# Interface substitutions in a minibinder against UPF0122 protein LCK_01291

The binder covered a mostly helical surface in the C-terminal half of its target, UPF0122 protein LCK_01291 from Lactobacillaceae, where aliphatic side chains and tyrosines lay among polar and charged groups. All structures and binding effects described here were computed, and none was measured.

Target sequence: MNFEEKNRINGLFGFYGELLTTKQQDYLRYYFEDDYSIVEIAEAELVSRQAVSDNIKRGIDQLVKYEHVLHLQRNFEARSAIEKQVQAYIDLHYRDDETLKQLVSQLLAHEIED

Starting binder, 67 residues: MTDKEKEQLVQKEEVKWIDGFYSTIDMDEKGLLTKKQFVQSLKDVETNFHTNMKKVLKAEEEDDERN

A model of the two together, with the target as the first chain:
Amino acid sequence: MNFEEKNRINGLFGFYGELLTTKQQDYLRYYFEDDYSIVEIAEAELVSRQAVSDNIKRGIDQLVKYEHVLHLQRNFEARSAIEKQVQAYIDLHYRDDETLKQLVSQLLAHEIED
Amino acid sequence: MTDKEKEQLVQKEEVKWIDGFYSTIDMDEKGLLTKKQFVQSLKDVETNFHTNMKKVLKAEEEDDERN
């Protein structure tokens, strides 16, 4: 798994991880956040390498399924791009109005808590 | 809600959000808004989006509990 693909799955886990089973969450954290190998996880959990690999694959497949339905990662990326354009507009047209710039920055920073 | 209905709702709300921000910027650039109206328009677009996304997340969470 390359760096770019690993970052994508890690991002999906940030949005949807709590919807997974506890075991799926634990194995995905070991594998993607803590950089444990499948062999290392299998040894620590006293299960087969195949059981670990299957669990990780099912967790990833479930994360991808949630994103195809809900698009929270895509929405975040698109919103970030638009927010940058809004900020650039303000920096150009309201350069000397620090109060307005701060209000908009605070508005955009608090967009999603759940 | 079905998965298709959730997907369609999310897509519809994303388009409304994008169009709302671009429309607000366009009107402000043309001098059609006061500063107060500009900020309020951005707030309204953001608030509507968050409210509707919370509904979709709650619906997905309820479906997982059934399964």

Both binder helices met this surface. Each mutant was made from, and compared with, the best design so far, called the parent. Residues belong to the binder unless marked as the target's.

1. Y22F altered a helix 1 tyrosine that lay against target I82 and Q85 and hydrogen-bonded to the latter. The substitution was predicted to diminish binding greatly. No reliable complex was obtained, but since only the hydroxyl was removed, its hydrogen bond probably mattered.

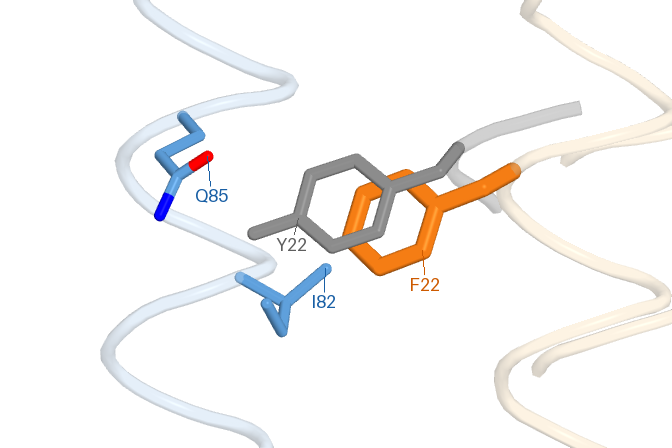
Y22F overlaid on the parent's pose, with the old side chain gray, the new one orange and target I82 and Q85 blue. Throughout, dashed lines are the polar contacts of just the one model drawn; only those that persist from model to model count as bonds in the text.

2. L42P replaced a helix 2 leucine that touched target V104. It was expected to hurt severely, and the binder could not be placed with confidence. Proline lacks a backbone amide hydrogen and likely disrupted the helix.

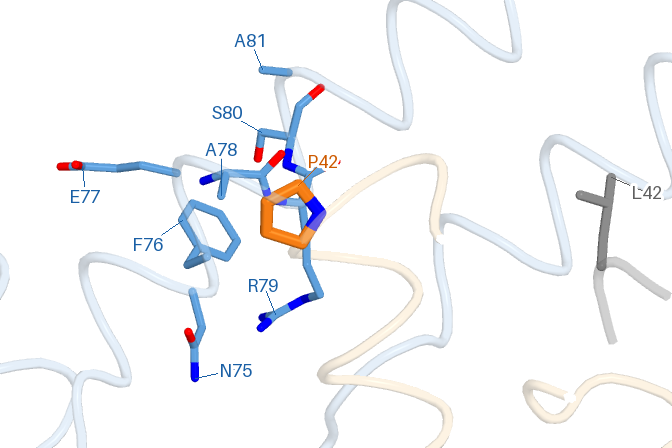
L42P overlaid on the parent's pose, with target residues N75 to A81.

3. E14L/K54Q changed a helix 1 glutamate resting on target N75 and a helix 2 lysine that grazed target D114. Together they were predicted to diminish binding. The pose was uncertain; losing the polar side chain at position 14 may have been the cost, but neither substitution was tested alone.

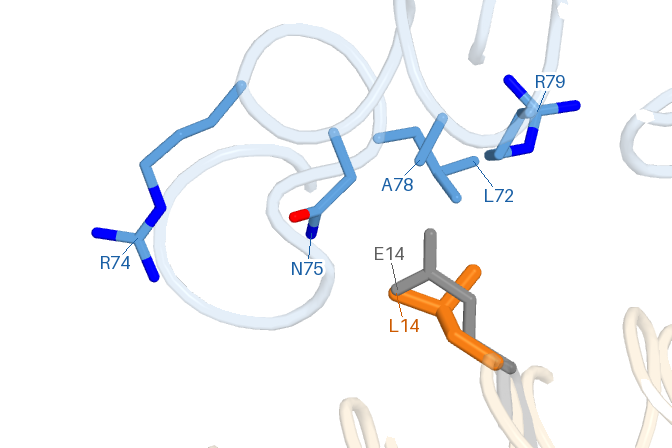
E14L, with target L72, N75 and R79 among the residues drawn.

4. In I18R/F49D, charged residues replaced a helix 1 isoleucine on target I82 and a helix 2 phenylalanine on target R79. This mutant was expected to hurt badly and gave no dependable pose. Lost hydrophobic packing at either site could have been responsible.

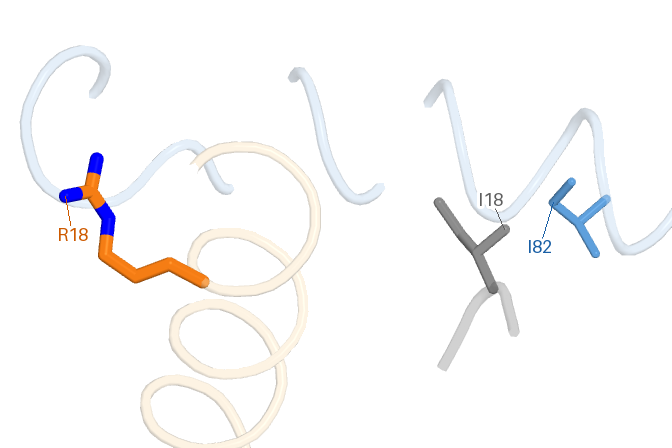
I18R from the double mutant, overlaid on the parent's pose beside target I82.

5. F49A removed only the ring that lay against target R79. The truncation was predicted to diminish binding. Although the complex was left uncertain, this suggested that the arginine offered useful packing for a large, flat side chain.

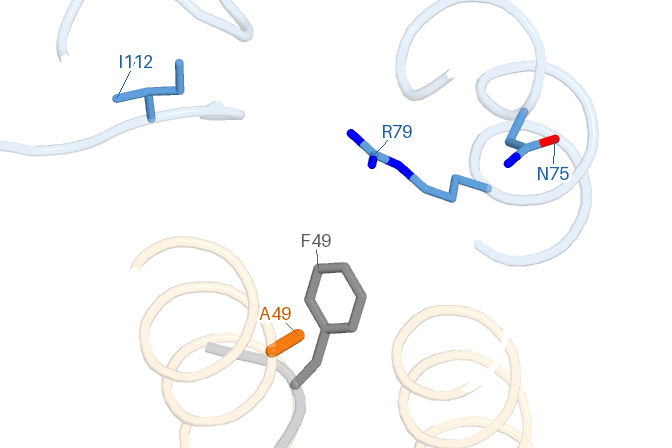
F49A with target N75, R79 and I112.

6. K6R exchanged a lysine touching target V69, early in helix 1, for arginine. Predicted binding was essentially unchanged, and the parent stayed. R6 kept the same charge and contact, which probably made the two interchangeable.

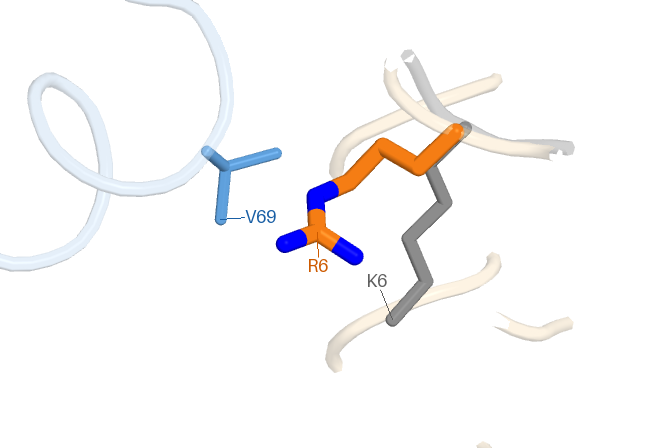
K6R beside target V69, with the parent overlaid on the mutant's pose.

7. F21H changed a helix 1 ring nestled among target I82, V86 and L108. Histidine was expected to hurt greatly. No trustworthy pose emerged, and a smaller, polar ring was presumably a poor match for these aliphatic neighbours.

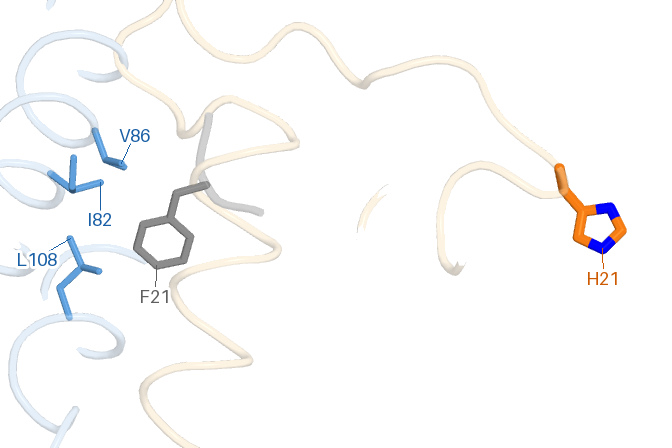
F21H overlaid on the parent's pose among target I82, V86 and L108.

8. I25F put an aromatic ring where helix 1 met target V86 and Y89. It was predicted to diminish binding sharply. The binder's placement became unreliable, perhaps because the rigid ring was too bulky for the space.

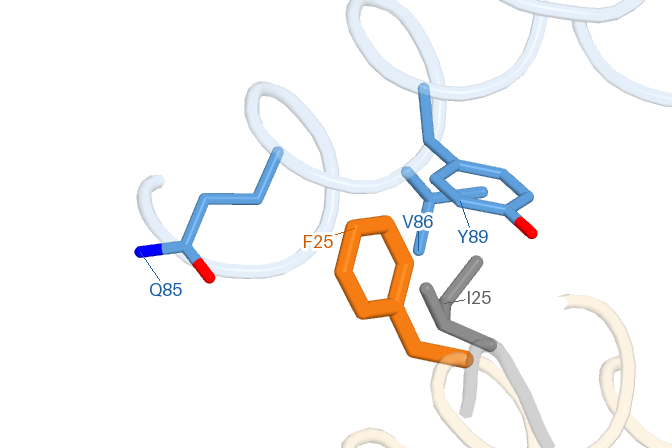
I25F with target Q85, V86 and Y89.

9. H50F replaced a helix 2 histidine in contact with target I112. The expected effect was neutral, and the substitution was not kept. F50 met target H110 instead, while contacts gained and lost elsewhere may have cancelled out.

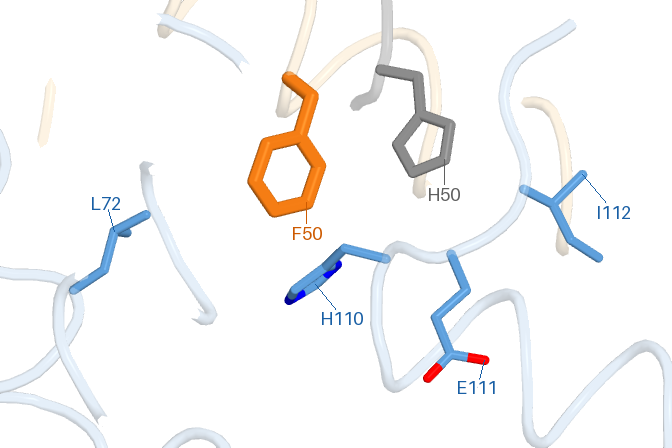
H50F with target L72, H110, E111 and I112.

10. I18R, at the position touching target I82, was next made alone. It was predicted to boost binding and became the parent. R18 still lay against target I82, plausibly through its aliphatic stem, but no new contact explained the gain. The loss in mutant 4 therefore probably came from F49D or from the combination.

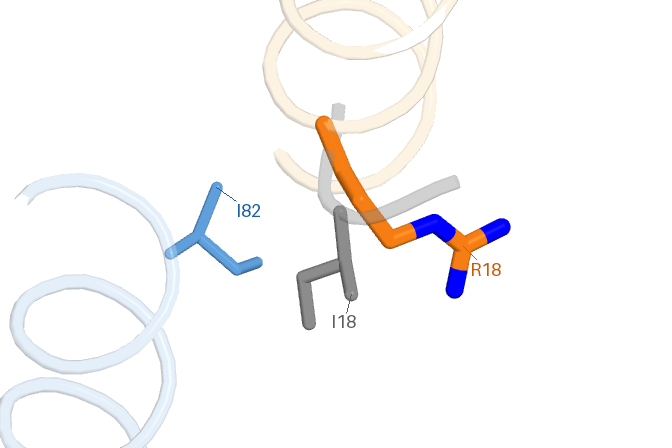
I18R beside target I82.

11. Y22W enlarged the residue that touched target I82 and hydrogen-bonded to target Q85. Tryptophan was expected to hurt severely, and no reliable complex resulted. Together with Y22F, this implied a need for the tyrosine hydroxyl that an aromatic ring alone could not meet.

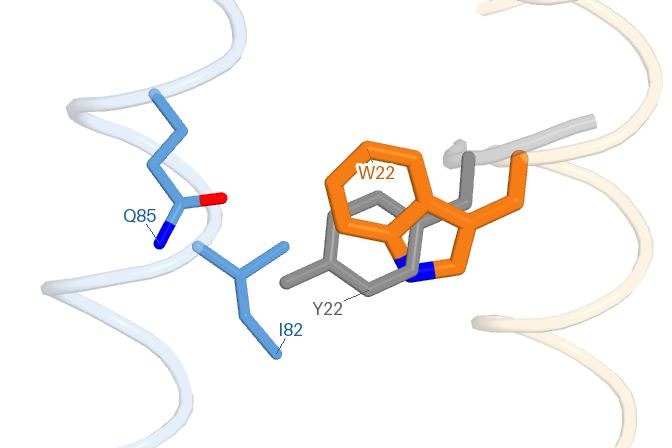
Y22W overlaid on the parent's pose, with target I82 and Q85.

12. D28G removed a helix 1 side chain that contacted and hydrogen-bonded to target Y89 and Y94. This was predicted to diminish binding. G28 made only a backbone hydrogen bond to target Y89, so the missing carboxylate was a likely cause, possibly compounded by glycine's low helix propensity.

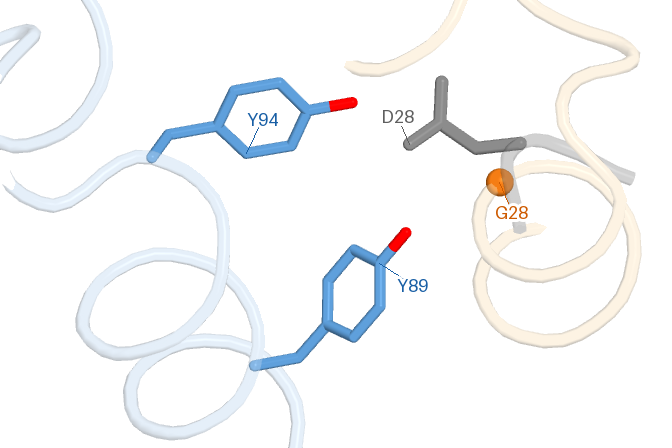
D28G with target Y89 and Y94.

13. D28R/K35T changed the same aspartate along with a helix 2 lysine that lay across target Y94 and L100 and formed a salt bridge with target D97. The pair was expected to hurt. R28 still touched target Y94, and T35 target L100, but the hydrogen bonds and salt bridge were gone. Either loss could have contributed.

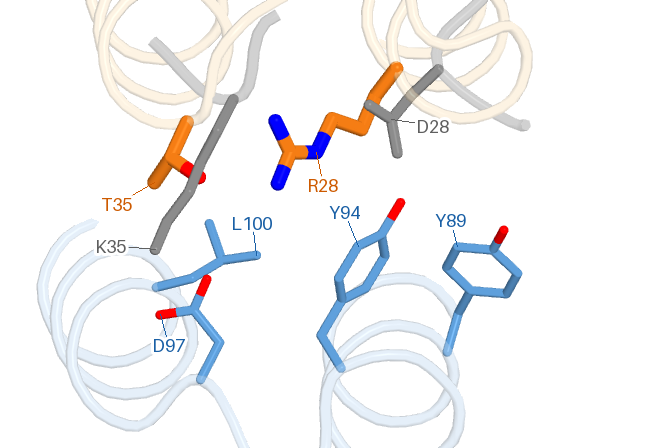
D28R/K35T with target Y89, Y94, D97 and L100.

14. E29D shortened a helix 1 residue that leaned on target Y89 and made a backbone hydrogen bond to it. Predicted binding held steady, and the parent was retained. D29 preserved both interactions, so side-chain length apparently mattered little.

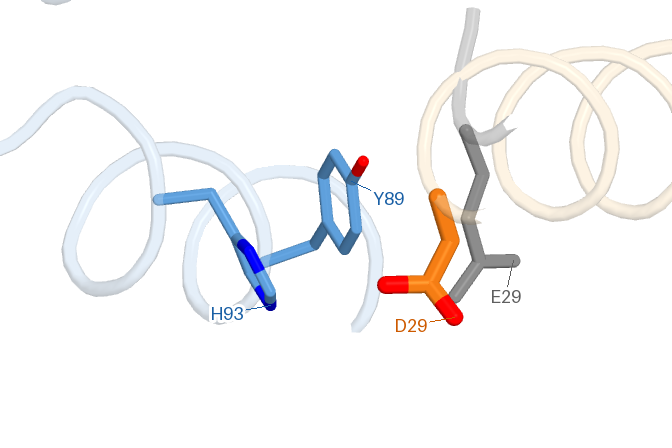
E29D with target Y89 and H93.

15. I25L/E61K altered the isoleucine on target V86 and Y89 and a helix 2 glutamate that only brushed target E18 and L19. The combination was predicted to boost binding and was carried forward. L25 kept both partners, and K61 settled against target L19. Leucine may have fitted better, or a positive charge may have suited the acidic target E18, but the two effects were not separated.

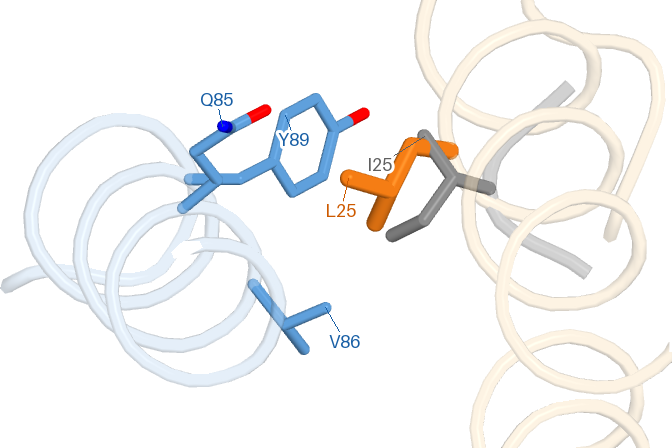
I25L with target Q85, V86 and Y89.

16. L25M/E29M placed methionine at two positions contacting target Y89, the first of which also touched target V86. No appreciable change in binding was predicted, and neither was adopted. Their contacts persisted, and M25 added a backbone hydrogen bond to target Y89. A flexible chain seemed to fit at position 25 where phenylalanine had not.

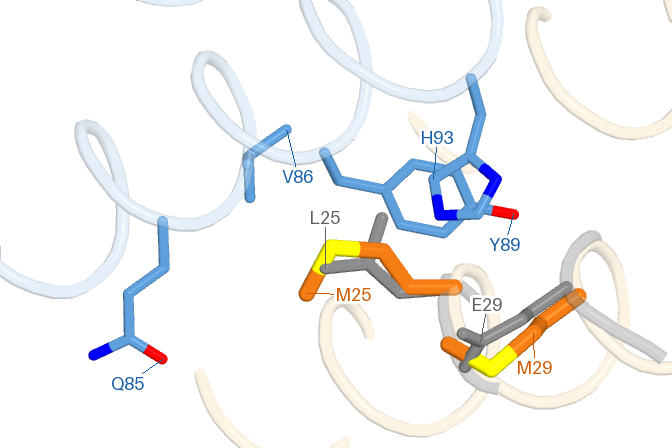
L25M/E29M with target Q85, V86, Y89 and H93.

17. F38L replaced a helix 2 ring lying against target Y89, I90 and Y94. It was expected neither to help nor to hurt, so the parent stood. L38 reached only target Y94, but L42 gained contacts with target V86 and V104, which may have compensated.

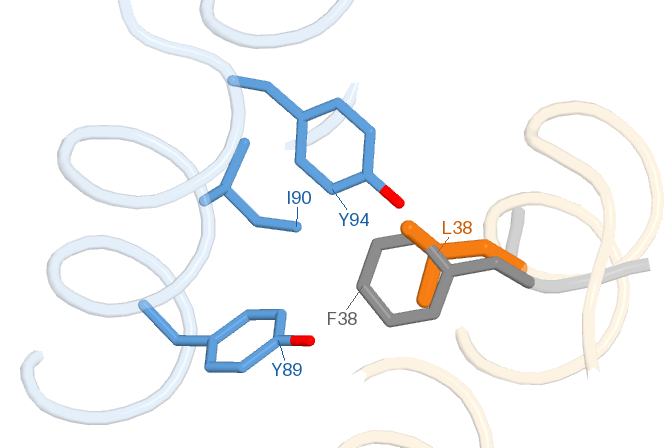
F38L with target Y89, I90 and Y94.

18. E60I exchanged a glutamate beside target Y66, late in helix 2, for isoleucine. The substitution was expected to help, and this mutant became the parent. I60 rested on target L70, and the pairing of two aliphatic side chains probably buried nonpolar surface without the cost of desolvating a charge.

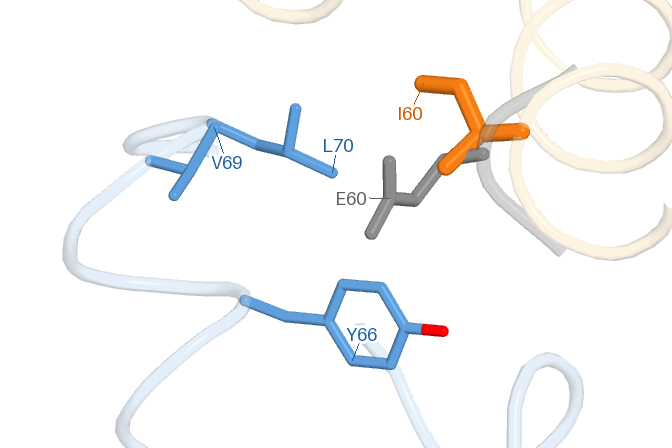
E60I with target Y66, V69 and L70.

19. F49V/D64A changed the ring on target R79 and a helix 2 aspartate hydrogen-bonded to target Y66. The mutant was predicted to diminish binding. V49 had no persistent target contact, and A64 scarcely reached target Y66. The result agreed with F49A, although the lost hydrogen bond may also have counted.

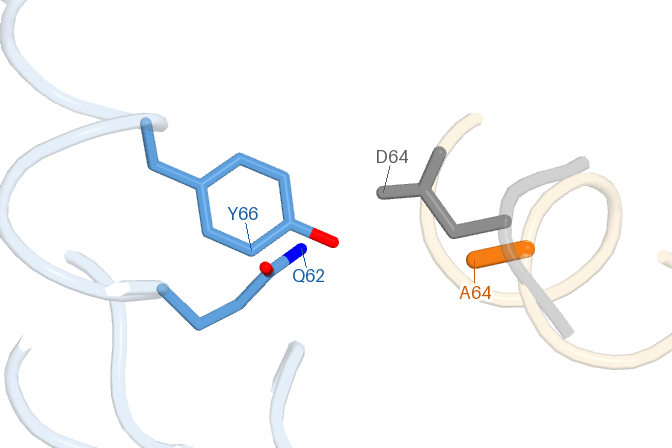
D64A with target Q62 and Y66.

The best design was mutant 18, which carried I18R/I25L/E60I/E61K and was predicted to bind far better than the starting binder, with a confidently modelled interface.

Final sequence: MTDKEKEQLVQKEEVKWRDGFYSTLDMDEKGLLTKKQFVQSLKDVETNFHTNMKKVLKAIKEDDERN

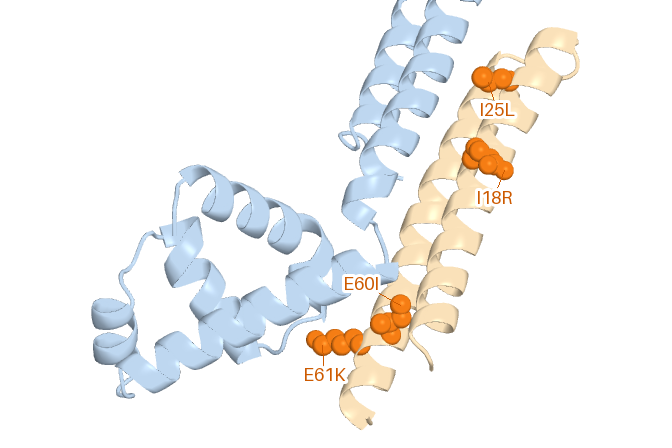
The final complex, with the target pale blue, the binder pale orange and side chains that differ from the start as orange spheres.

The predictions favored a hydrophobic centre, with F21 against target V86 and L108, an aliphatic residue such as leucine at position 25 against target V86 and Y89, and a large ring at position 49 on target R79. Around it they favored specific polar partners: Y22 for target Q85, D28 for target Y89 and Y94, and possibly K35 for target D97. Arginine was preferred at position 18 and isoleucine at position 60, while K61 was supported only together with L25. Positions 6, 29, 38 and 50 tolerated the replacements tried. The predictions argued against proline at position 42, a polar ring at 21, a bulky ring at 25, small side chains at 49, and removal of the hydrogen-bonding groups at 22 and 28.